# Mutating a minibinder against a Synechococcaceae thioredoxin

The starting design was a 66-residue minibinder whose two helices and connecting loop lay against a largely helical face of thioredoxin from unclassified Synechococcaceae.

Starting design: PPNMSKETAIEYYRMYRKYRYAKERLENGNYGDENDEFFNFDPSEMTPEELAMAKAGLEYLRSLAA

Target sequence: MQTKVDSFHQALLTASPFVLVNVGAPWCGLCRLIDPVMDHLSIEWSGSLSVIRIDAEKNFHWAHRQQIRVLPTLILYKEGEELARLTGLSSRQEVIHQCEQLLLQHLLGSAC

A model of the two together, with the target as the first chain:
């Protein structure tokens, strides 16, 4: 995954219909603990969802503009537009459950 | 089975996730939090028939997202 954001908006538009952005940092223990969860989601929803990891320290200006205040922060986009954020997560189990609910809510919504 | 409801597919998908996380833990030695519901799941307890249903649940949900 990118260690820098060369064209964040362009990446959102050229990835899958849905993009889950995993904002973290090397010093964030929970961020590292959920990396396998993000990998599983990317595989399970291939074709509909892409997962992009962004290092908030290496992308400080972007993180500041996005008002990233706590790590990890997970942001769900649909076709370049932000749908939701998950913040204040305290455990891998909470991440797993919250991501499941979010993805099932949005990826399966009005699929006509 | 092809006559799976959305609610049933979600339950099977949850089973598939538990299986996948447990397999990764055993294969890679990556242990989660002991309070994690996936920490003590034994993937050998899932029969081939149950695993097939779990995978079918995921595939059904994926078809709804397509």

On helix 1, binder Y13 packed against and hydrogen-bonded to target E44 and W45, R14 formed a salt bridge with target E100, and Y21 lay against target V37, H40 and I96. The loop reached target R92, Q93, I96 and H97, while helix 2 covered target E44, W45 and L107.

None of these binders was made or assayed; all structures and outcomes were computed. Each mutant was built on the best design so far, called the template. Residues belong to the binder unless labelled as the target's.

## 1. K6L/F38Y/F39Y

K6 on helix 1 rested against target L108. In the loop, F38 touched target I96 and F39 had no regular partner. For the binder carrying K6L/F38Y/F39Y, predicted association with the target was favored over the starting design.

L6 only grazed target L108 and C112, Y38 kept the contact with target I96, and Y39 still lacked a partner. R17 also settled against target I96. That added packing may have helped, though no single mutation could be credited. This mutant became the template.

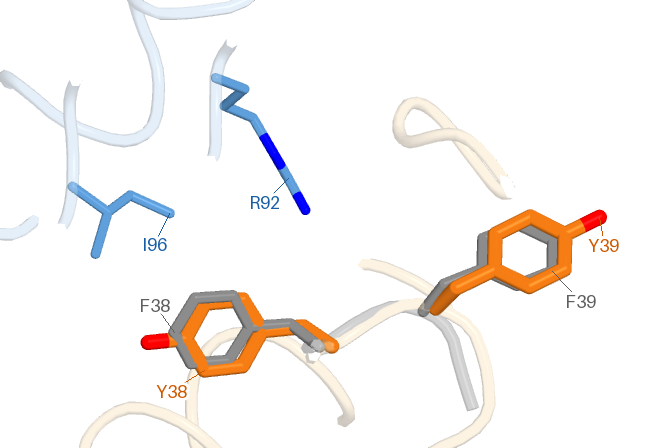
F38Y and F39Y near target R92 and I96, with old side chains in gray, new ones in orange and target residues in blue. Throughout, dashed lines are the polar contacts of just the one model drawn; the discussion ignores those that don't recur across predictions.

## 2. L61M/A65M/A66P

On helix 2, L61 and A65 both lay against target W45, and A65 also met target L107. The terminal A66 brushed target S48. Predicted binding went down sharply with L61M/A65M/A66P.

The mutant could not be placed reliably, and the template was kept. The space beside target W45 may have been too tight for methionine, or proline may have disturbed the helix end.

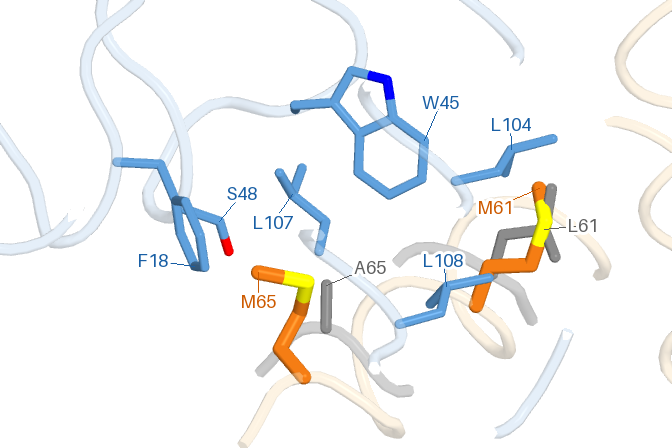
A65M and L61M with target W45, L104, L107 and L108.

## 3. L6A/R20P/Y21I

L6 grazed target L108 and C112, R20 hydrogen-bonded to target H40 and paired with target E44, and Y21 covered target V37, H40 and I96. The L6A/R20P/Y21I mutant was predicted to be far less able to bind.

No dependable binding position emerged, and the mutations were dropped. Proline lacks the backbone NH that a helix needs, so it probably distorted helix 1, while isoleucine offered less surface than the tyrosine ring.

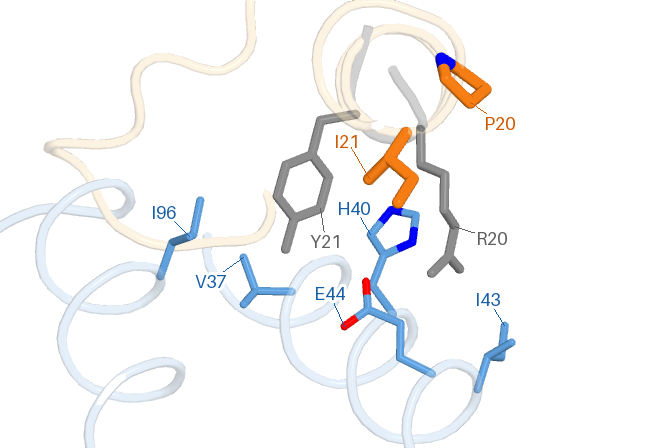
Y21I and R20P laid onto the template's pose, near target V37, H40, E44 and I96.

## 4. R14N/E24T/A65H

R14 formed a salt bridge with target E100, E24 hydrogen-bonded to target H40, and A65 sat against target W45 and L107. The prediction for R14N/E24T/A65H was that it bound much worse.

Its position on the target was uncertain, and the template stayed. Plausible causes were the loss of a positive charge opposite target E100 and a bulky, polar histidine in a nonpolar spot that had held a methyl group.

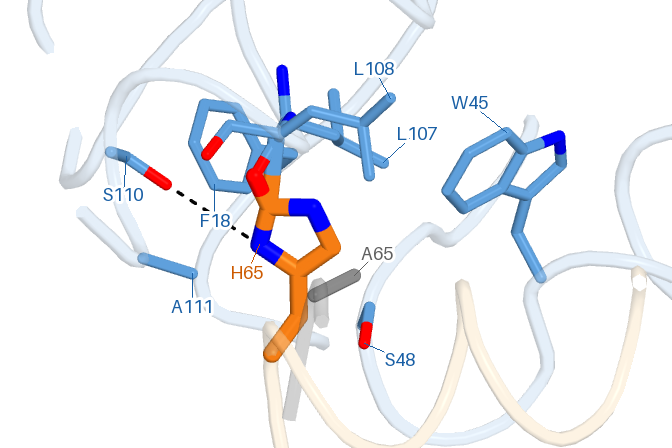
A65H with target F18, W45, L107 and L108.

## 5. N35D/Y38F/R62K

In the loop, N35 brushed target Q93 and Y38 lay on target I96. R62 on helix 2 touched target W45 and hydrogen-bonded to the backbone of target E44 and S46. Modelled engagement of the target waned with N35D/Y38F/R62K.

K62 packed against target E44 and W45 but kept only the backbone bond to the former. F38 loosened from target I96, A65 lost target W45, and D35 remained peripheral. Lysine may have been unable to span the backbone as arginine's broader tip did. The template was retained.

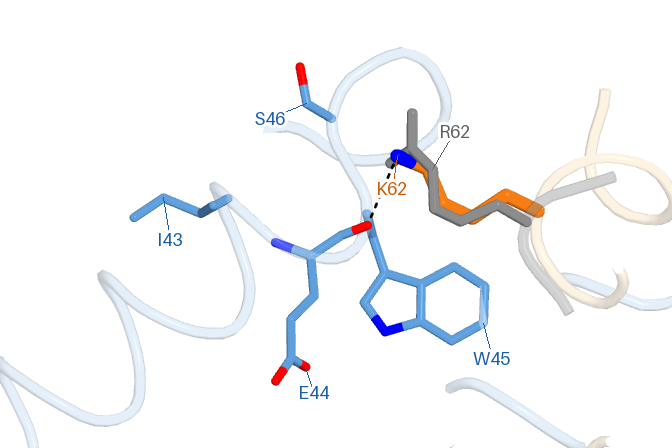
R62K beside target I43, E44, W45 and S46.

## 6. R14P/G32N/L58F

R14 paired with target E100, loop residue G32 skimmed target R92, and L58 on helix 2 leaned on target E44. In the computed complex, R14P/G32N/L58F bound far less favorably than the template.

P14 and N32 made no lasting contact, although F58 reached both target E44 and W45. Contacts along helix 1 shifted: I10 lost target L104, and Y13 traded packing against target E44 for target E100 and L104. Proline probably cost both the salt bridge and the local helix geometry. Nothing was carried forward.

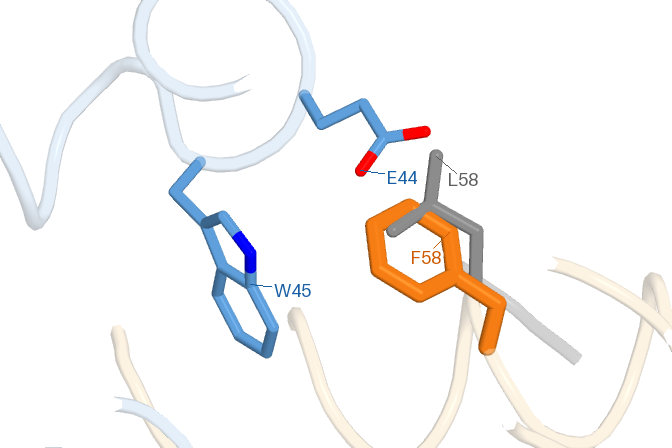
L58F beside target E44 and W45.

## 7. R17N/D36S/A66R

R17 on helix 1 touched target I96 and formed a salt bridge with target E100. Loop residue D36 formed another with target R92, and A66 brushed target S48. For the binder carrying R17N/D36S/A66R, predicted association was strongly disfavored relative to the template.

N17 hydrogen-bonded to target E100, S36 rested on target Q93, and R66 found no partner. E24 gained a salt bridge to target R92, but Y21 lost target H40 and E37 lost its bond to target H97. Short neutral side chains seemed poor substitutes for the charge pairs, and the mutant was set aside.

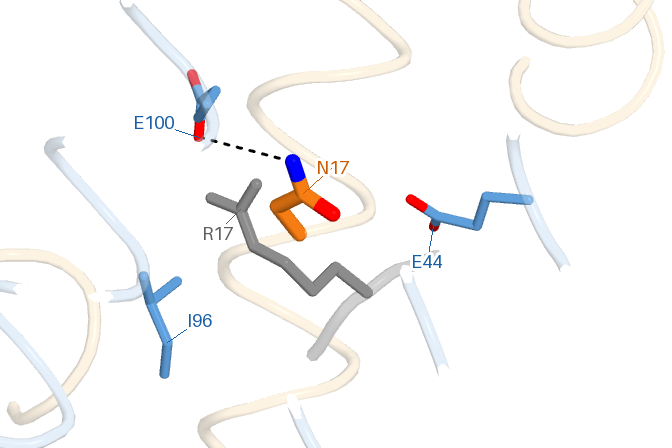
R17N with target E44, I96 and E100.

## 8. Y31L/L58N/A65S

Loop residue Y31 lightly touched target R92, L58 lay on target E44, and A65 met target W45 and L107. With Y31L/L58N/A65S, computed binding fell steeply.

The model gave no trustworthy arrangement, so the template stood. Making two nonpolar positions on helix 2 polar may have weakened its packing, since burying polar groups is costly unless they find hydrogen-bond partners.

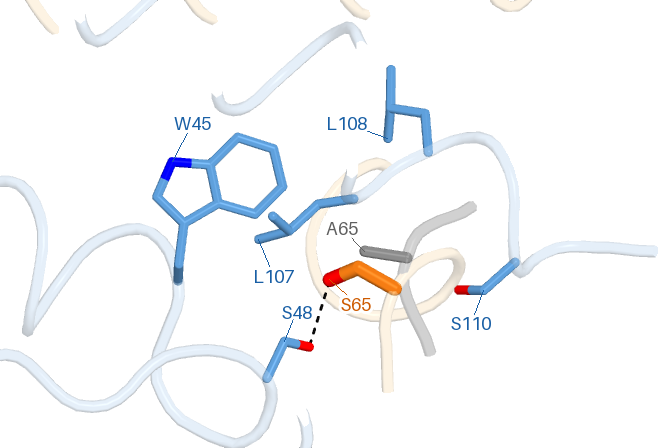
A65S with target W45, S48 and L107.

## 9. R17N/D36S/R62F

R17 and D36 formed salt bridges with target E100 and R92, respectively, and R62 bonded to the backbone of target E44 and S46. R17N/D36S/R62F was expected to leave the binder much less able to bind.

No well-defined complex resulted, and the mutant was discarded. It removed the same charges at positions 17 and 36 as mutant 7, and a phenylalanine side chain cannot donate hydrogen bonds, so polar anchors were probably lost on both helices and the loop.

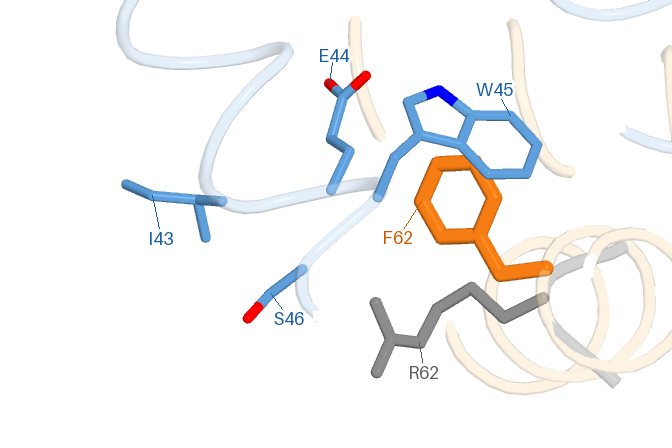
R62F laid onto the template's pose, beside target I43, E44, W45 and S46.

## 10. E24S/N35D/K55E

E24 hydrogen-bonded to target H40, N35 brushed target Q93, and K55 on helix 2 had no regular target contact. The E24S/N35D/K55E mutant was predicted to bind better.

S24 only grazed target H40, D35 still brushed target Q93, and E55 had no partner. The gains lay elsewhere: Y21 hydrogen-bonded to target E44, Y31 made a backbone hydrogen bond with target R92, and Y39 packed against that arginine, although R17 left target I96. The mutations may have let helix 1 and the loop settle more favorably. All three entered the template.

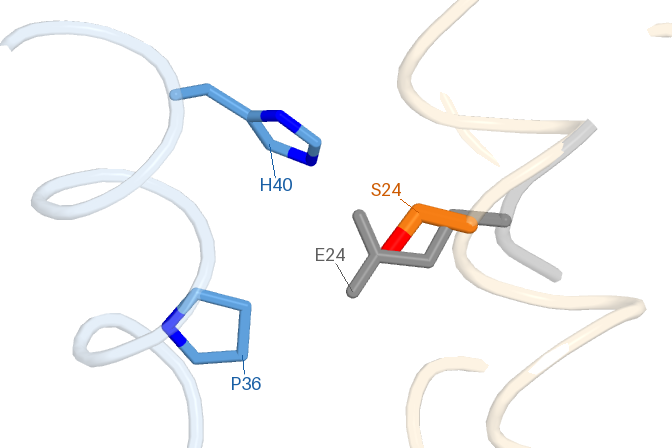
E24S near target P36 and H40.

## 11. L26I/S63A

Neither L26 on helix 1 nor S63 on helix 2 made sustained contact with the target. Predicted engagement intensified with L26I/S63A.

I26 and A63 also stayed out of the interface, so the contacts did not explain the gain. Alanine favors helices more than serine does and may have steadied helix 2. This mutant became the template.

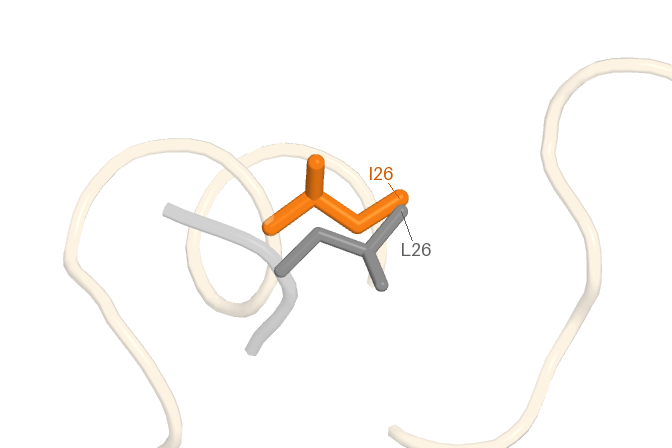
L26I, with no target residue near enough to be drawn.

## 12. R14K/S24T/R62N

R14 paired with target E100, S24 grazed target H40, and R62 now bonded to the backbone of target I43 and E44. In the modelled complex, R14K/S24T/R62N bound far less favorably than the template.

Its placement was too uncertain to assign contacts, and it was not kept. Lysine preserved the charge at position 14 but not arginine's forked hydrogen-bonding group, and asparagine was probably too short to reach the target backbone.

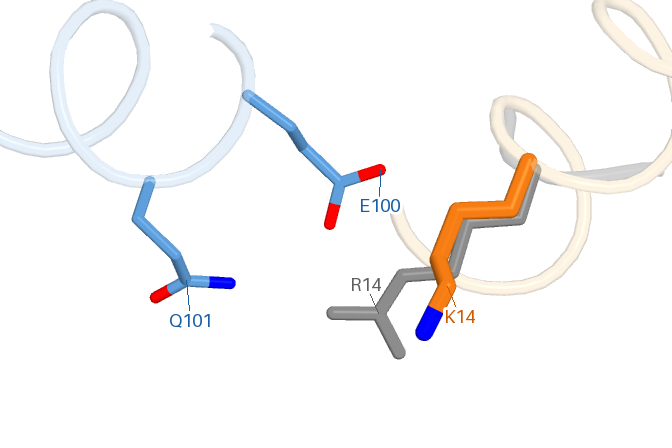
R14K laid onto the template's pose, near target E100 and Q101.

## 13. S24D/D33E/Y38V

S24 skimmed target H40, loop residue D33 skimmed target L33 and R92, and Y38 lay across target I96 and H97. For the binder carrying S24D/D33E/Y38V, computed association was heavily disfavored.

D24 packed against target H40 and E33 brushed target R92, but V38 lost contact. The bonds from R17 and Y21 to target E44 also disappeared. Valine likely could not cover the surface the ring had, and the new acid at position 24 may have disturbed the nearby polar network. The template was unchanged.

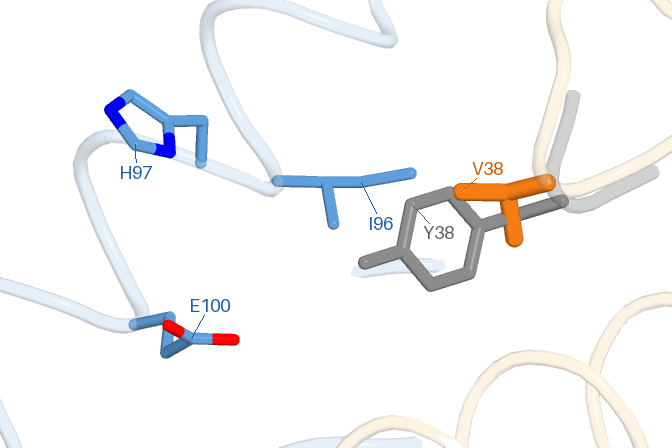
Y38V with target I96, H97 and E100.

## 14. L6M/S24T/E37R

L6 rested on target C112, S24 grazed target H40, and loop residue E37 held target Q93 through packing and a backbone hydrogen bond. Predicted binding went down with L6M/S24T/E37R.

M6 kept target C112 and T24 packed against target H40, but R37 hardly reached target Q93. R17 and Y21 again lost their bonds to target E44. These polar losses apparently outweighed new packing by Y21 on target V37 and Y38 on target Q93, and the mutations were dropped.

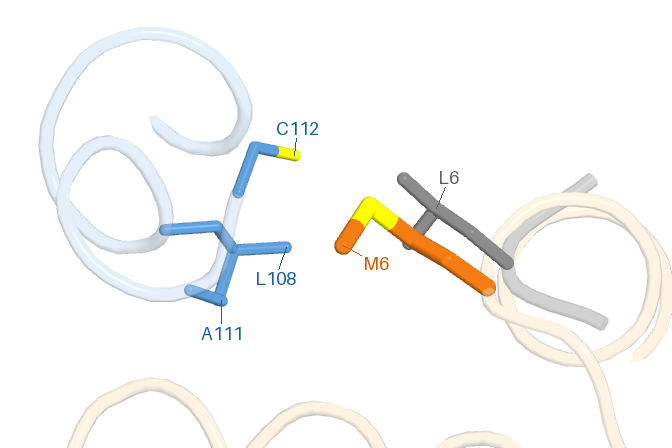
L6M near target L108, A111 and C112.

## 15. Y16E/D35A

Y16 on helix 1 and D35 in the loop made only glancing contacts, with target E44 and Q93 respectively. Y16E/D35A was predicted to leave the binder far less able to bind.

No reliable pose was found, and the template stayed. Such light contacts did not account for so large a loss, though the new glutamate may have been repelled by target E44.

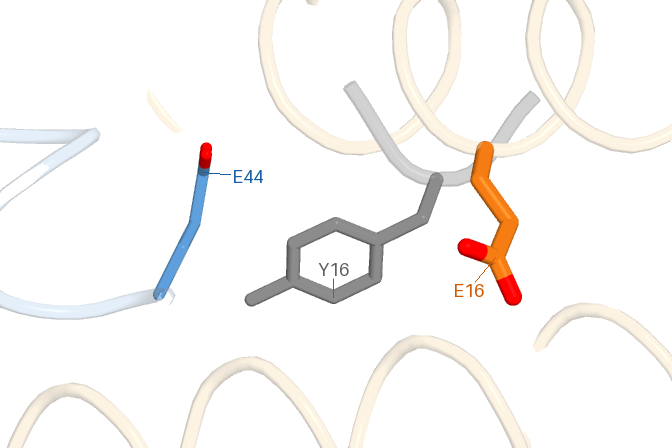
Y16E laid onto the template's pose, beside target E44.

## 16. R17F/Y21N/E37Y

R17 formed salt bridges with target E44 and E100, Y21 lay on target H40 and I96 while bonding to target E44, and E37 held target Q93. By prediction, R17F/Y21N/E37Y bound much worse.

The mutant had no convincing position on the target and was set aside. Removing both the positive charge between two target acids and a central aromatic ring probably stripped the middle of the interface.

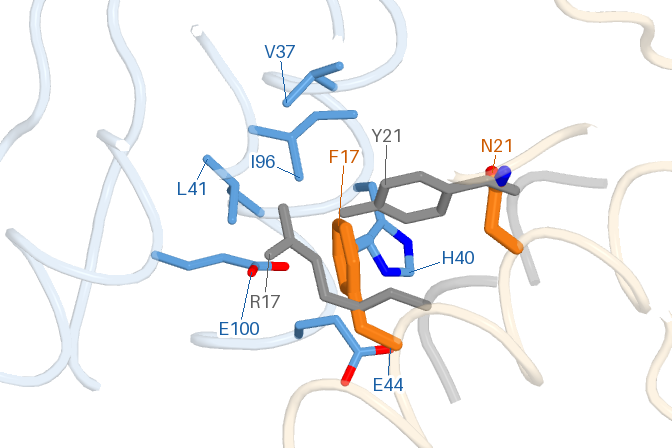
R17F and Y21N with target H40, E44, I96 and E100.

## 17. Y21F/E37R/Y38F

Y21 hydrogen-bonded to target E44, E37 held target Q93, and Y38 covered target I96 and H97. Modelled engagement waned greatly with Y21F/E37R/Y38F.

F21 packed against target V37, H40 and I96 but had no hydroxyl for target E44, to which R17 also lost its salt bridge. F38 kept only target I96, and R37 merely brushed target Q93. Ring packing alone seemed insufficient, although the missing hydroxyls could not be separated from the charge reversal. The template was kept.

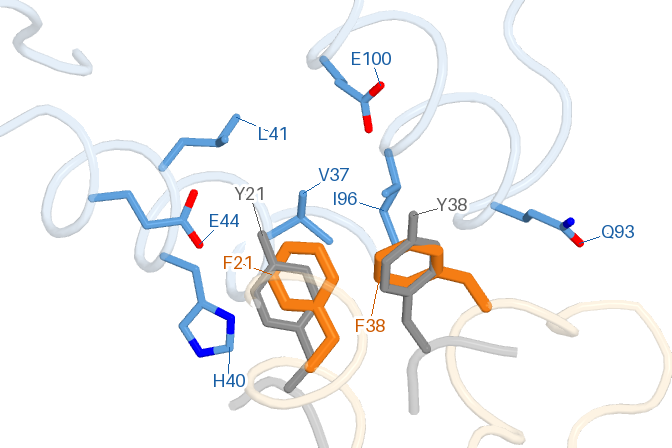
Y21F and Y38F with target V37, H40, E44, Q93 and I96.

## The final design and what the target favored

The best design was mutant 11, which combined K6L/F38Y/F39Y, E24S/N35D/K55E and L26I/S63A. It was predicted to bind far better than the starting design, with a confidently modelled interface.

Final design: PPNMSLETAIEYYRMYRKYRYAKSRIENGNYGDEDDEYYNFDPSEMTPEELAMAEAGLEYLRALAA

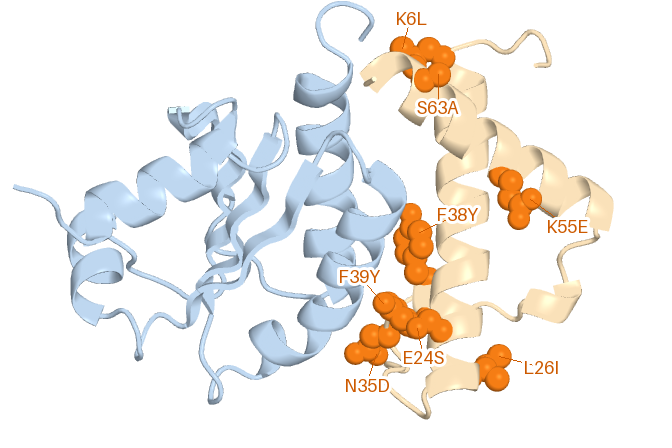
The final complex, with the target in pale blue, the binder in pale orange and side chains that differ from the start as orange spheres.

The predictions favored aromatic packing reinforced by polar bonds. On helix 1, this meant tyrosine at position 13 against target E44 and W45, tyrosine at 21 against target H40, E44 and I96, and arginines facing the target's acids (R14 to target E100, R17 to target E44 and E100). Nonpolar L6 and I10 met target C112 and L104. In the loop, the favored design had D36 paired with target R92, E37 on target Q93, and tyrosines at 38 and 39 around target I96. Helix 2 supplied leucines at 58 and 61, a small alanine at 65 beside target W45, and R62 to bond to the target backbone.

The predictions disfavored mutants that put proline in helix 1, replaced the interface arginines, shrank the rings at 21 or 38, placed an acid at 16 or arginine at 37, or made position 65 bulky or polar. Because mutations always came in groups, these preferences were inferences. The predicted gains came from keeping the central rings and charges while adjusting residues at the rim or away from the interface.